The target is a DUF3221 domain-containing protein from Eubacteriales: MKRWLSILAVFGCIVALSGCKNENEKRQAYFNAKVLEINKEYVDVRCIEAFNSGISVDEEFSVTKDVVSAEGVPELNVDDNIRVVFNGDVMESDPLQIGTVYAIYLLDENGEVIPNN

The starting binder is a nanobody, numbered sequentially along its chain: EVQLVESGGGLVQPGGSLRLSCAASGFTFSERAMSWVRQAPGKGLEWVSYISASGIVINYADSVKGRFTISRDNSKNTLYLQMNSLRAEDTASYYCARGPAGIGGARVWGQGTLVTVSS

This is the structural model for those sequences.
Amino acid sequence: MKRWLSILAVFGCIVALSGCKNENEKRQAYFNAKVLEINKEYVDVRCIEAFNSGISVDEEFSVTKDVVSAEGVPELNVDDNIRVVFNGDVMESDPLQIGTVYAIYLLDENGEVIPNN
Amino acid sequence: EVQLVESGGGLVQPGGSLRLSCAASGFTFSERAMSWVRQAPGKGLEWVSYISASGIVINYADSVKGRFTISRDNSKNTLYLQMNSLRAEDTASYYCARGPAGIGGARVWGQGTLVTVSS
């Protein structure tokens, strides 16, 4: 596998600019993860609950902190449990990559989402 | 201090085999996924293989599937790469890396071990 980024949104980039938006209005998926390391632009996480997201428990990812939500990303600490909300795309590139990240939420001790506002 | 030290590289003929080892220290090895990446002379980095912390999730680059086997021994803090049916294009410096090696750059890398496949 090459060391370059997966082709982000290459599917239908030219042809489906309008069509992809309409076809994918409900394309929202999530997984729950534990924070392993916090970096300037990314956070490394390990999946703890997959929820039929195309991601396996025990997989590690680098997740961008540059999320779509205007509220940004909450303050994160190592060992926090979080929910990563994304467009559902999982690319079998190396390392495994996920598509557009909409939001990251902290989870409370009951596994419920803590709002970012 | 986090350290990854690769070993086991060398000169081998096409069709031969080598086993690389990566000794890890300075972190809880059993809690982290590991990867092998390689860099051929004058080329960019190429991901080779990934293994999750528990060893349940394993992935390979298409170029090495069926020939290379990644494994780990969490009791010895050691990552392995068994390389069989080696080809000239496998010539590279091989690096172990903690976690996914990709977007956001390398986190922790070893110094590498050179594998040369030449007749």
């Amino acid at each position: 596998m090459k060391r370059w980024l997966s082709i982000l949104a290459v599917f239908g980039c030219i042809v489906a600019l309008s069509g992809c938006k309409n076809e994918n209005e409900k394309r929202q998926a999530y997984f729950n993860a534990k924070v392993l390391e916090i970096n300037k632009e990314y956070v490394d996480v390990r999946c703890i609950e997959a929820f039929n997201s195309g991601i396996s428990v025990d997989e590690e990812f680098s997740v961008t902190k540059d999320v779509v939500s205007a509220e940004g990303v909450p303050e994160l600490n190592v060992d926090d449990n979080i929910r990563v909300v994304f467009n559902g795309d999982v690319m079998e590139s190396d390392p495994l990559q996920i598509g557009t990240v909409y939001a990251i939420y902290l989870l409370d001790e009951n596994g419920e989402v803590i709002p970012n506002n | 201090e986090v350290q990854l030290v690769e070993s086991g590289g060398g000169l081998v003929q096409p069709g031969g085999s080598l086993r690389l080892s990566c000794a890890a220290s300075g972190f809880t090895f059993s809690e982290r996924a590991m990867s092998w990446v390689r860099q051929a002379p004058g080329k960019g980095l190429e991901w080779v293989s990934y293994i999750s912390a528990s060893g349940i999730v394993i992935n390979y680059a298409d170029s090495v599937k069926g020939r290379f086997t990644i494994s780990r021994d969490n009791s010895k803090n050691t990552l392995y790469l068994q390389m069989n049916s080696l080809r000239a294009e496998d010539t590279a410096s091989y690096y172990c890396a903690r976690g996914p090696a990709g977007i956001g750059g390398a986190r922790v890398w070893g110094q590498g071990t050179l594998v040369t496949v030449s007749s």

Every structure and effect described here comes from computational prediction rather than measurement.

Scoring R32K+G104S suggests much poorer binding to the target. In the starting binder, R32 in CDR1 lies against target L36 and forms salt bridges with E37 and E60, while G104 in CDR3 only grazes target Y42. The variant has no reliable pose. Lysine may bridge two carboxylates less well than arginine, but either change could be responsible.

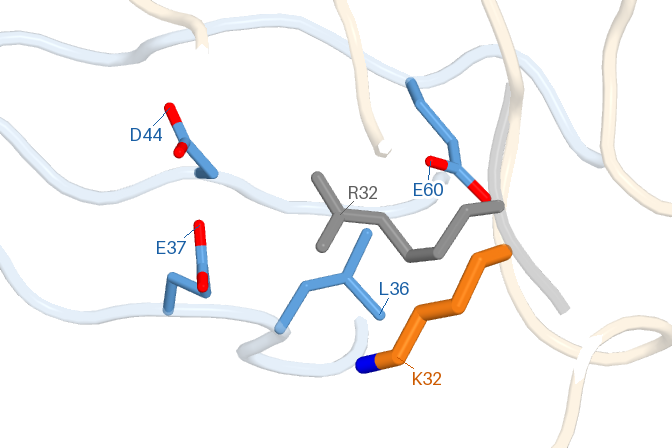
R32K near target L36, E37, D44 and E60, with the old side chain gray, the new one orange and target residues blue. Throughout, dashed lines are the polar contacts of just the one model drawn; the text counts only contacts that most of the models share.

Binding is evaluated for R32F+S52H, which is predicted to hurt it badly. Phenylalanine cannot make the salt bridges of R32, and histidine puts a ring where the small CDR2 serine hydrogen-bonds to target D58. Either could explain why the model finds no convincing placement.

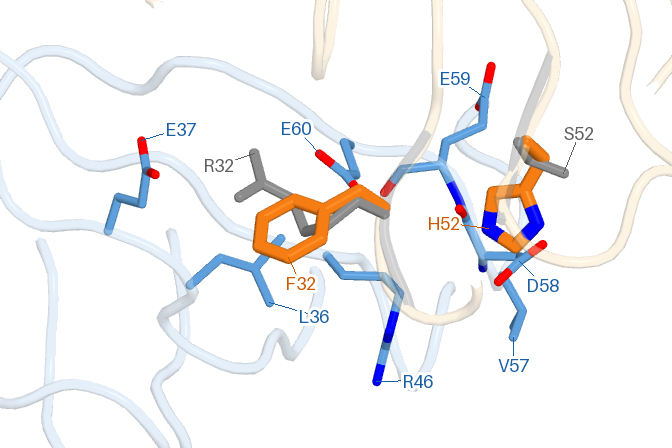
R32F+S52H laid onto the earlier pose, near target L36, E37, D58 and E60.

Computationally, the binder carrying P100D binds far less well than the best design so far. P100 in CDR3 rests on target E60 and F61. Aspartate brings negative charge to an acidic surface and removes proline's backbone constraint, which may be why the pose becomes uncertain.

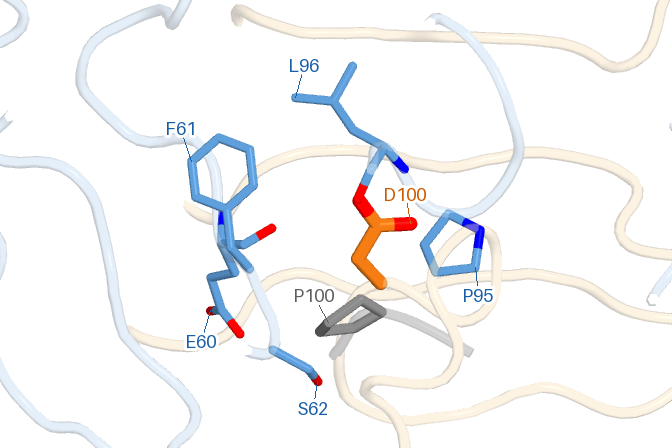
P100D laid onto the earlier pose, near target E60, F61 and P95.

Scoring R98Y+P100Q points to much weaker binding. Tyrosine gives up the salt bridge from R98 in CDR3 to target E37, and polar glutamine replaces the proline against E60 and F61. No dependable pose emerges, and the two effects cannot be separated.

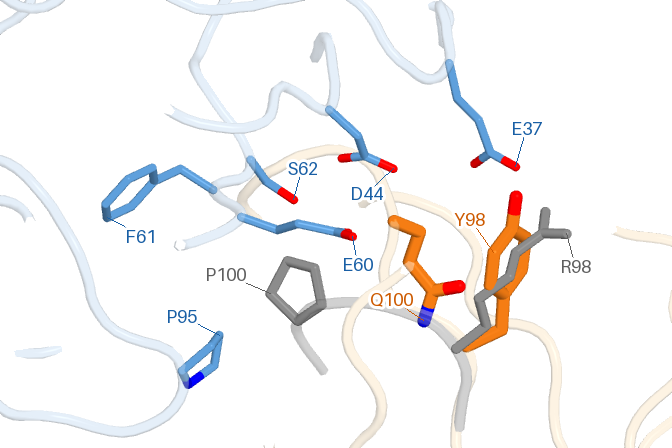
R98Y+P100Q laid onto the earlier pose, near target E37, E60 and F61.

With R32F+A53D, predicted binding suffers greatly. The charge at position 32 is lost again, and an acid replaces a CDR2 alanine that just reaches target D58. Both changes seem ill suited to acidic partners, and the binder cannot be placed with confidence.

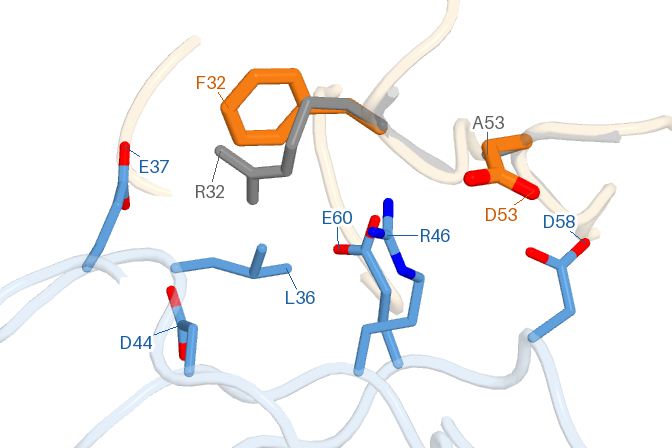
R32F+A53D laid onto the earlier pose, near target E37, R46, D58 and E60.

Computationally, the binder carrying S52A binds comparably to the best design so far. Serine's hydrogen bond and packing with target D58 dwindle to a light touch. The hydroxyl thus appears dispensable, perhaps because binder S54 also hydrogen-bonds to D58. The change is not kept.

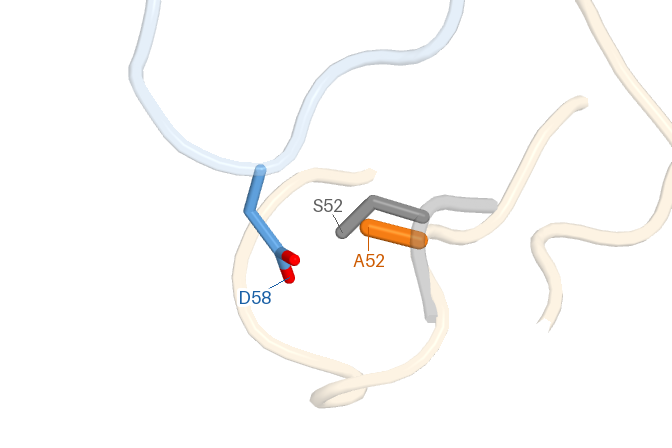
S52A beside target D58.

Scoring P100D+R107G suggests poorer binding. Along with the unfavorable aspartate, this variant loses the salt bridge to target D44 and the hydrogen bond to S62 made by R107 in CDR3. With no trustworthy pose, contacts cannot explain why the drop is smaller than for P100D alone.

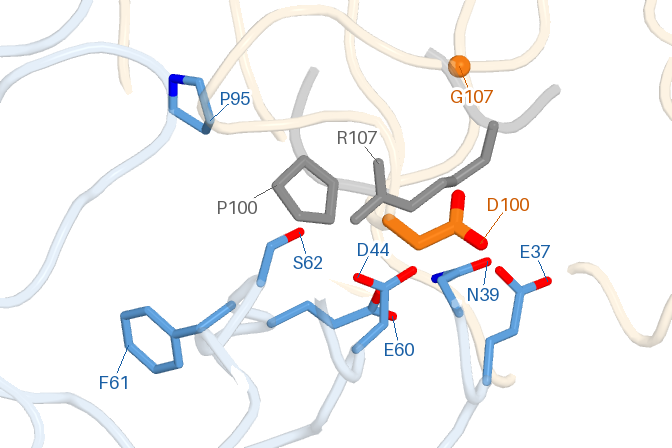
P100D+R107G laid onto the earlier pose, near target D44, E60, F61 and S62.

When Y50H+P100V is evaluated, it neither helps nor hurts predicted binding. Y50 in CDR2 hydrogen-bonds to the backbone of target E60, whereas histidine only brushes D94 in a shifted pose. Valine keeps the contact with target E60 and trades F61 for P95, hinting that position 100 tolerates another compact, nonpolar residue. The starting binder remains the best design so far.

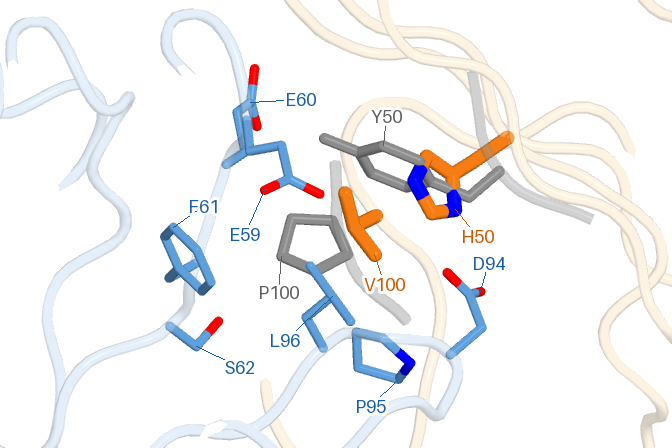
Y50H+P100V near target E60, F61, D94 and P95.

Computationally, the binder carrying I103L binds better than the starting one. Isoleucine in CDR3 rests on target Y42, but the pose shifts and leucine only skims D94 and P95. Meanwhile, binder A53 gains a backbone hydrogen bond to target D58, and binder I56 settles against the same residue. The benefit probably comes from this repositioning, and I103L is carried forward.

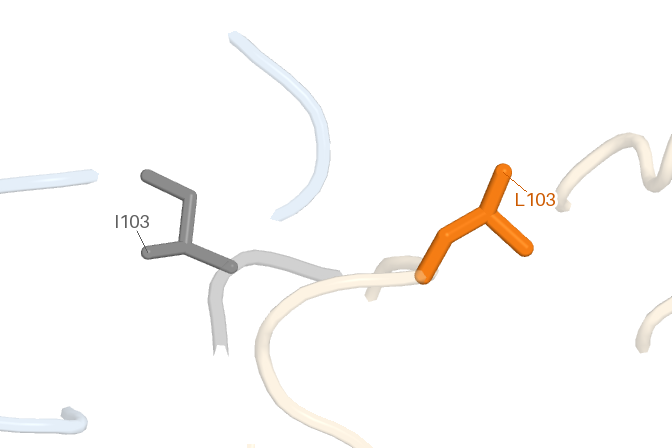
I103L with the old binder laid onto the new pose, and no target residue close enough to draw.

Scoring A101R+G104K suggests better binding to the target. Both original CDR3 residues have only marginal contact with target D94 and P95. R101 reaches farther, forming salt bridges with target E59 and E92 and lying against L96, while K104 just touches P95. Two added positive charges plausibly suit this acidic region, although their shares of the gain are unresolved. Both join the best design so far.

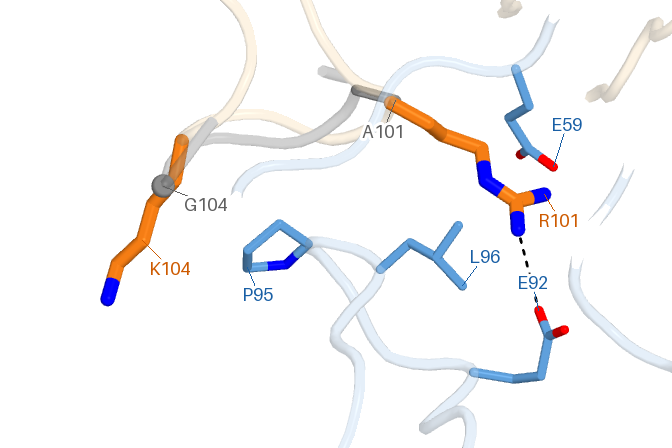
A101R+G104K near target E59, E92, P95 and L96.

Binding is evaluated for Y50R+R107I, which is expected to weaken it severely. In the best design so far, Y50 lies on target E59 and hydrogen-bonds to the E60 backbone, while R107 engages target Y42, D44 and S62. The variant yields no credible pose. Isoleucine cannot supply the polar contacts of R107, and arginine may fit poorly in tyrosine's place despite its charge.

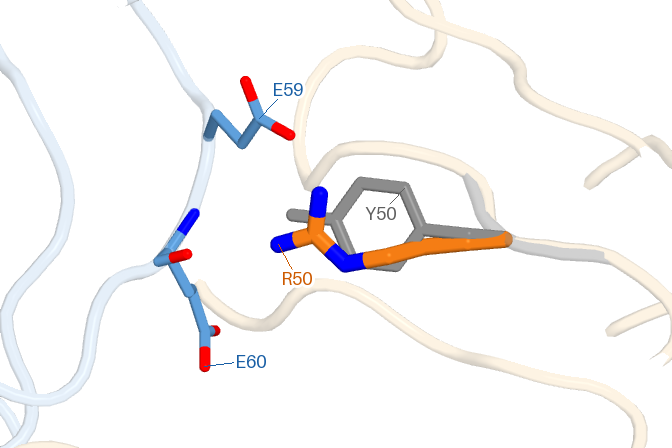
Y50R laid onto the earlier pose, near target E59 and E60.

Computationally, the binder carrying A33S+R107F compares very unfavorably with the best design so far. A33 in CDR1 sits against target E60 and hydrogen-bonds to it through the backbone, which serine could also do in principle. Phenylalanine might stack on target Y42 but cannot pair with D44. The pose is unresolved, and although the missing salt bridge is a likely cause, A33S may contribute.

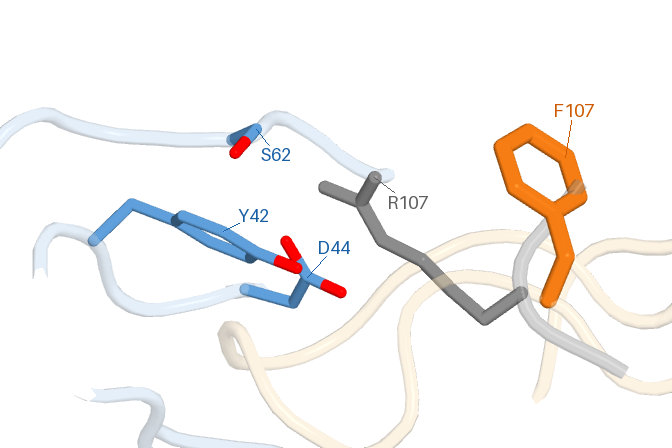
R107F laid onto the earlier pose, near target Y42, D44 and S62.

Scoring A53D on its own suggests much poorer binding. In place of alanine's backbone hydrogen bond to target D58, aspartate makes a salt bridge with target R46 but brings its negative charge close to D58. Binder I56 also loses its contact with D58. These costs seem to outweigh both the new bridge and the relief of a repulsion between binder E31 and target D79.

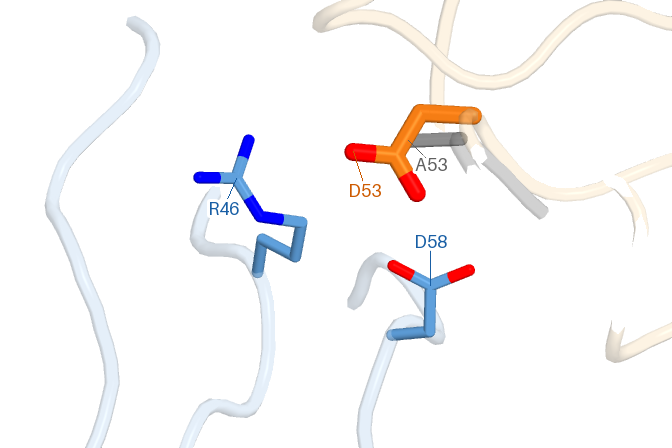
A53D near target R46 and D58.

On evaluation, S54L+L103I helps predicted binding. Leucine at 54 in CDR2 keeps the backbone hydrogen bond to target D58 and exchanges serine's side-chain bond for packing. Position 103 returns to isoleucine, retaining the backbone hydrogen bond that leucine now makes to target D94. Binder V57 gains contact with target E59, while R101 loses its salt bridge there. Closer CDR2 packing may explain the gain, but neither change is isolated, and both are carried forward.

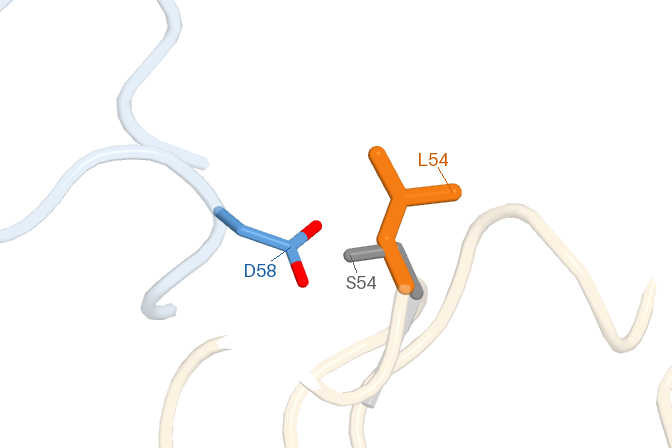
S54L beside target D58.

Computationally, the binder carrying K104R binds about as well as the best design so far. By this stage K104 rests on target D94 and hydrogen-bonds to it through the backbone, and arginine does the same. The two long, basic side chains appear interchangeable here, and lysine stays.

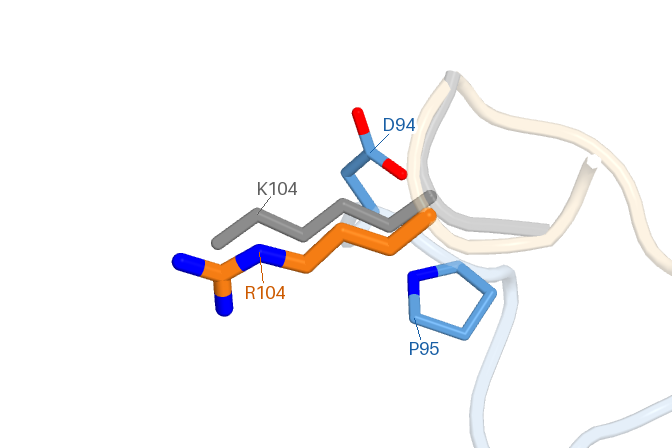
K104R near target D94 and P95.

Scoring R101F suggests far weaker binding. Arginine forms a salt bridge with target E92, lies along L96 and shares a backbone hydrogen bond with it, whereas phenylalanine merely grazes D94. Binder Y50 and P100 also lose their packing on target E59 and F61, respectively. Bulk alone apparently cannot replace arginine's charge and flexible reach.

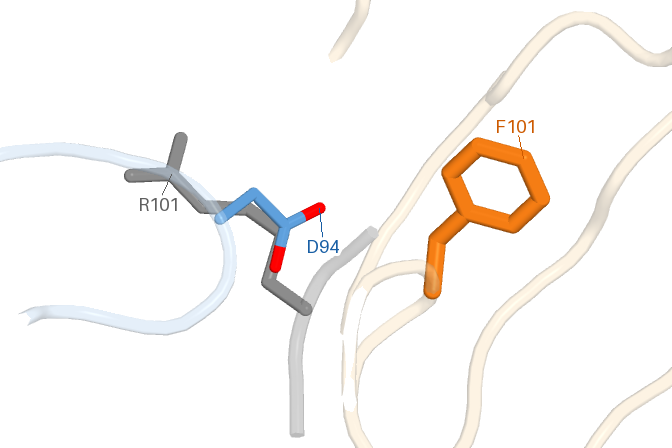
R101F with the old binder laid onto the new pose, near target D94.

Binding is evaluated for P100K, which is predicted to hurt it. Proline now rests on target D44, E60 and F61. Lysine keeps the last two contacts, touches P95, and adds a salt bridge to D44 and a hydrogen bond to S62. Elsewhere, binder G55 gains a backbone hydrogen bond to target D58, and R101 a salt bridge to D94. However, binder R32 and R98 both lose their bridges to target E37, and V57 leaves E59, which seems to cost more than the new contacts return.

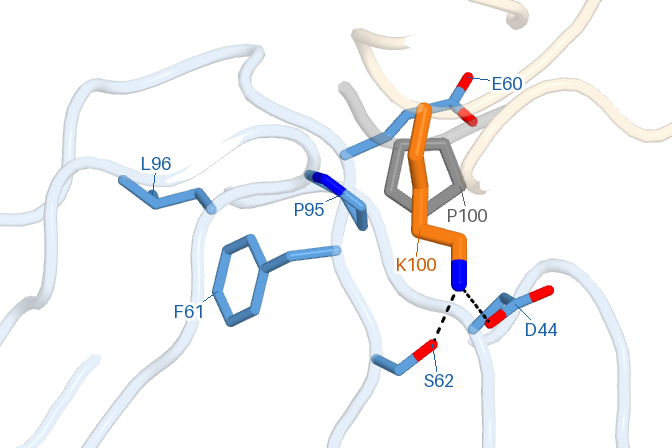
P100K near target D44, E60, F61, S62 and P95.

The best design overall carries S54L+A101R+G104K and is predicted, with a confidently modelled interface, to bind far better than the starting nanobody: EVQLVESGGGLVQPGGSLRLSCAASGFTFSERAMSWVRQAPGKGLEWVSYISALGIVINYADSVKGRFTISRDNSKNTLYLQMNSLRAEDTASYYCARGPRGIKGARVWGQGTLVTVSS

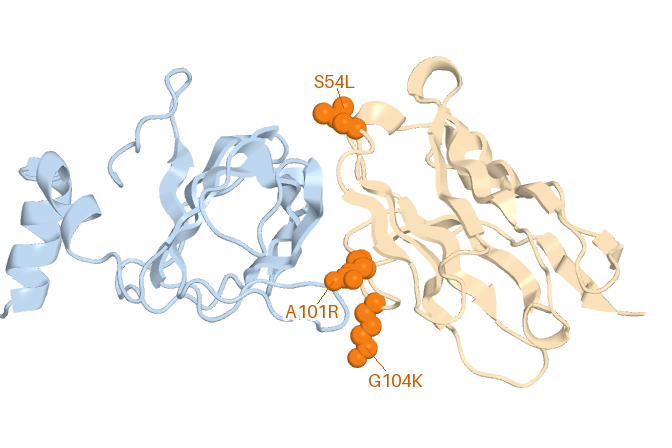
The final complex, with the target pale blue, the binder pale orange and side chains that differ from the start as orange spheres.

Against this largely acidic surface, the predictions favor well-placed arginines: binder R32 for target E37 and E60, R98 for E37, R101 for E92 and L96, and R107 for D44 and Y42. The evidence is clearest for R101, since the others are only replaced alongside a second change. Binder position 100 seems to prefer a compact, nonpolar residue against target E60 and F61. Positions 103 and 104 hold target D94 through their backbones, with isoleucine or leucine accepted at 103 and lysine or arginine at 104.

Around target D58 and E59, the models favor backbone hydrogen bonds and uncharged side chains from CDR2: small residues at 52 and 53, and packing from Y50, L54, I56 and V57. They disfavor aspartate at binder position 53 or 100, phenylalanine at 101, and added positive charge that comes at the expense of the salt bridges to target E37.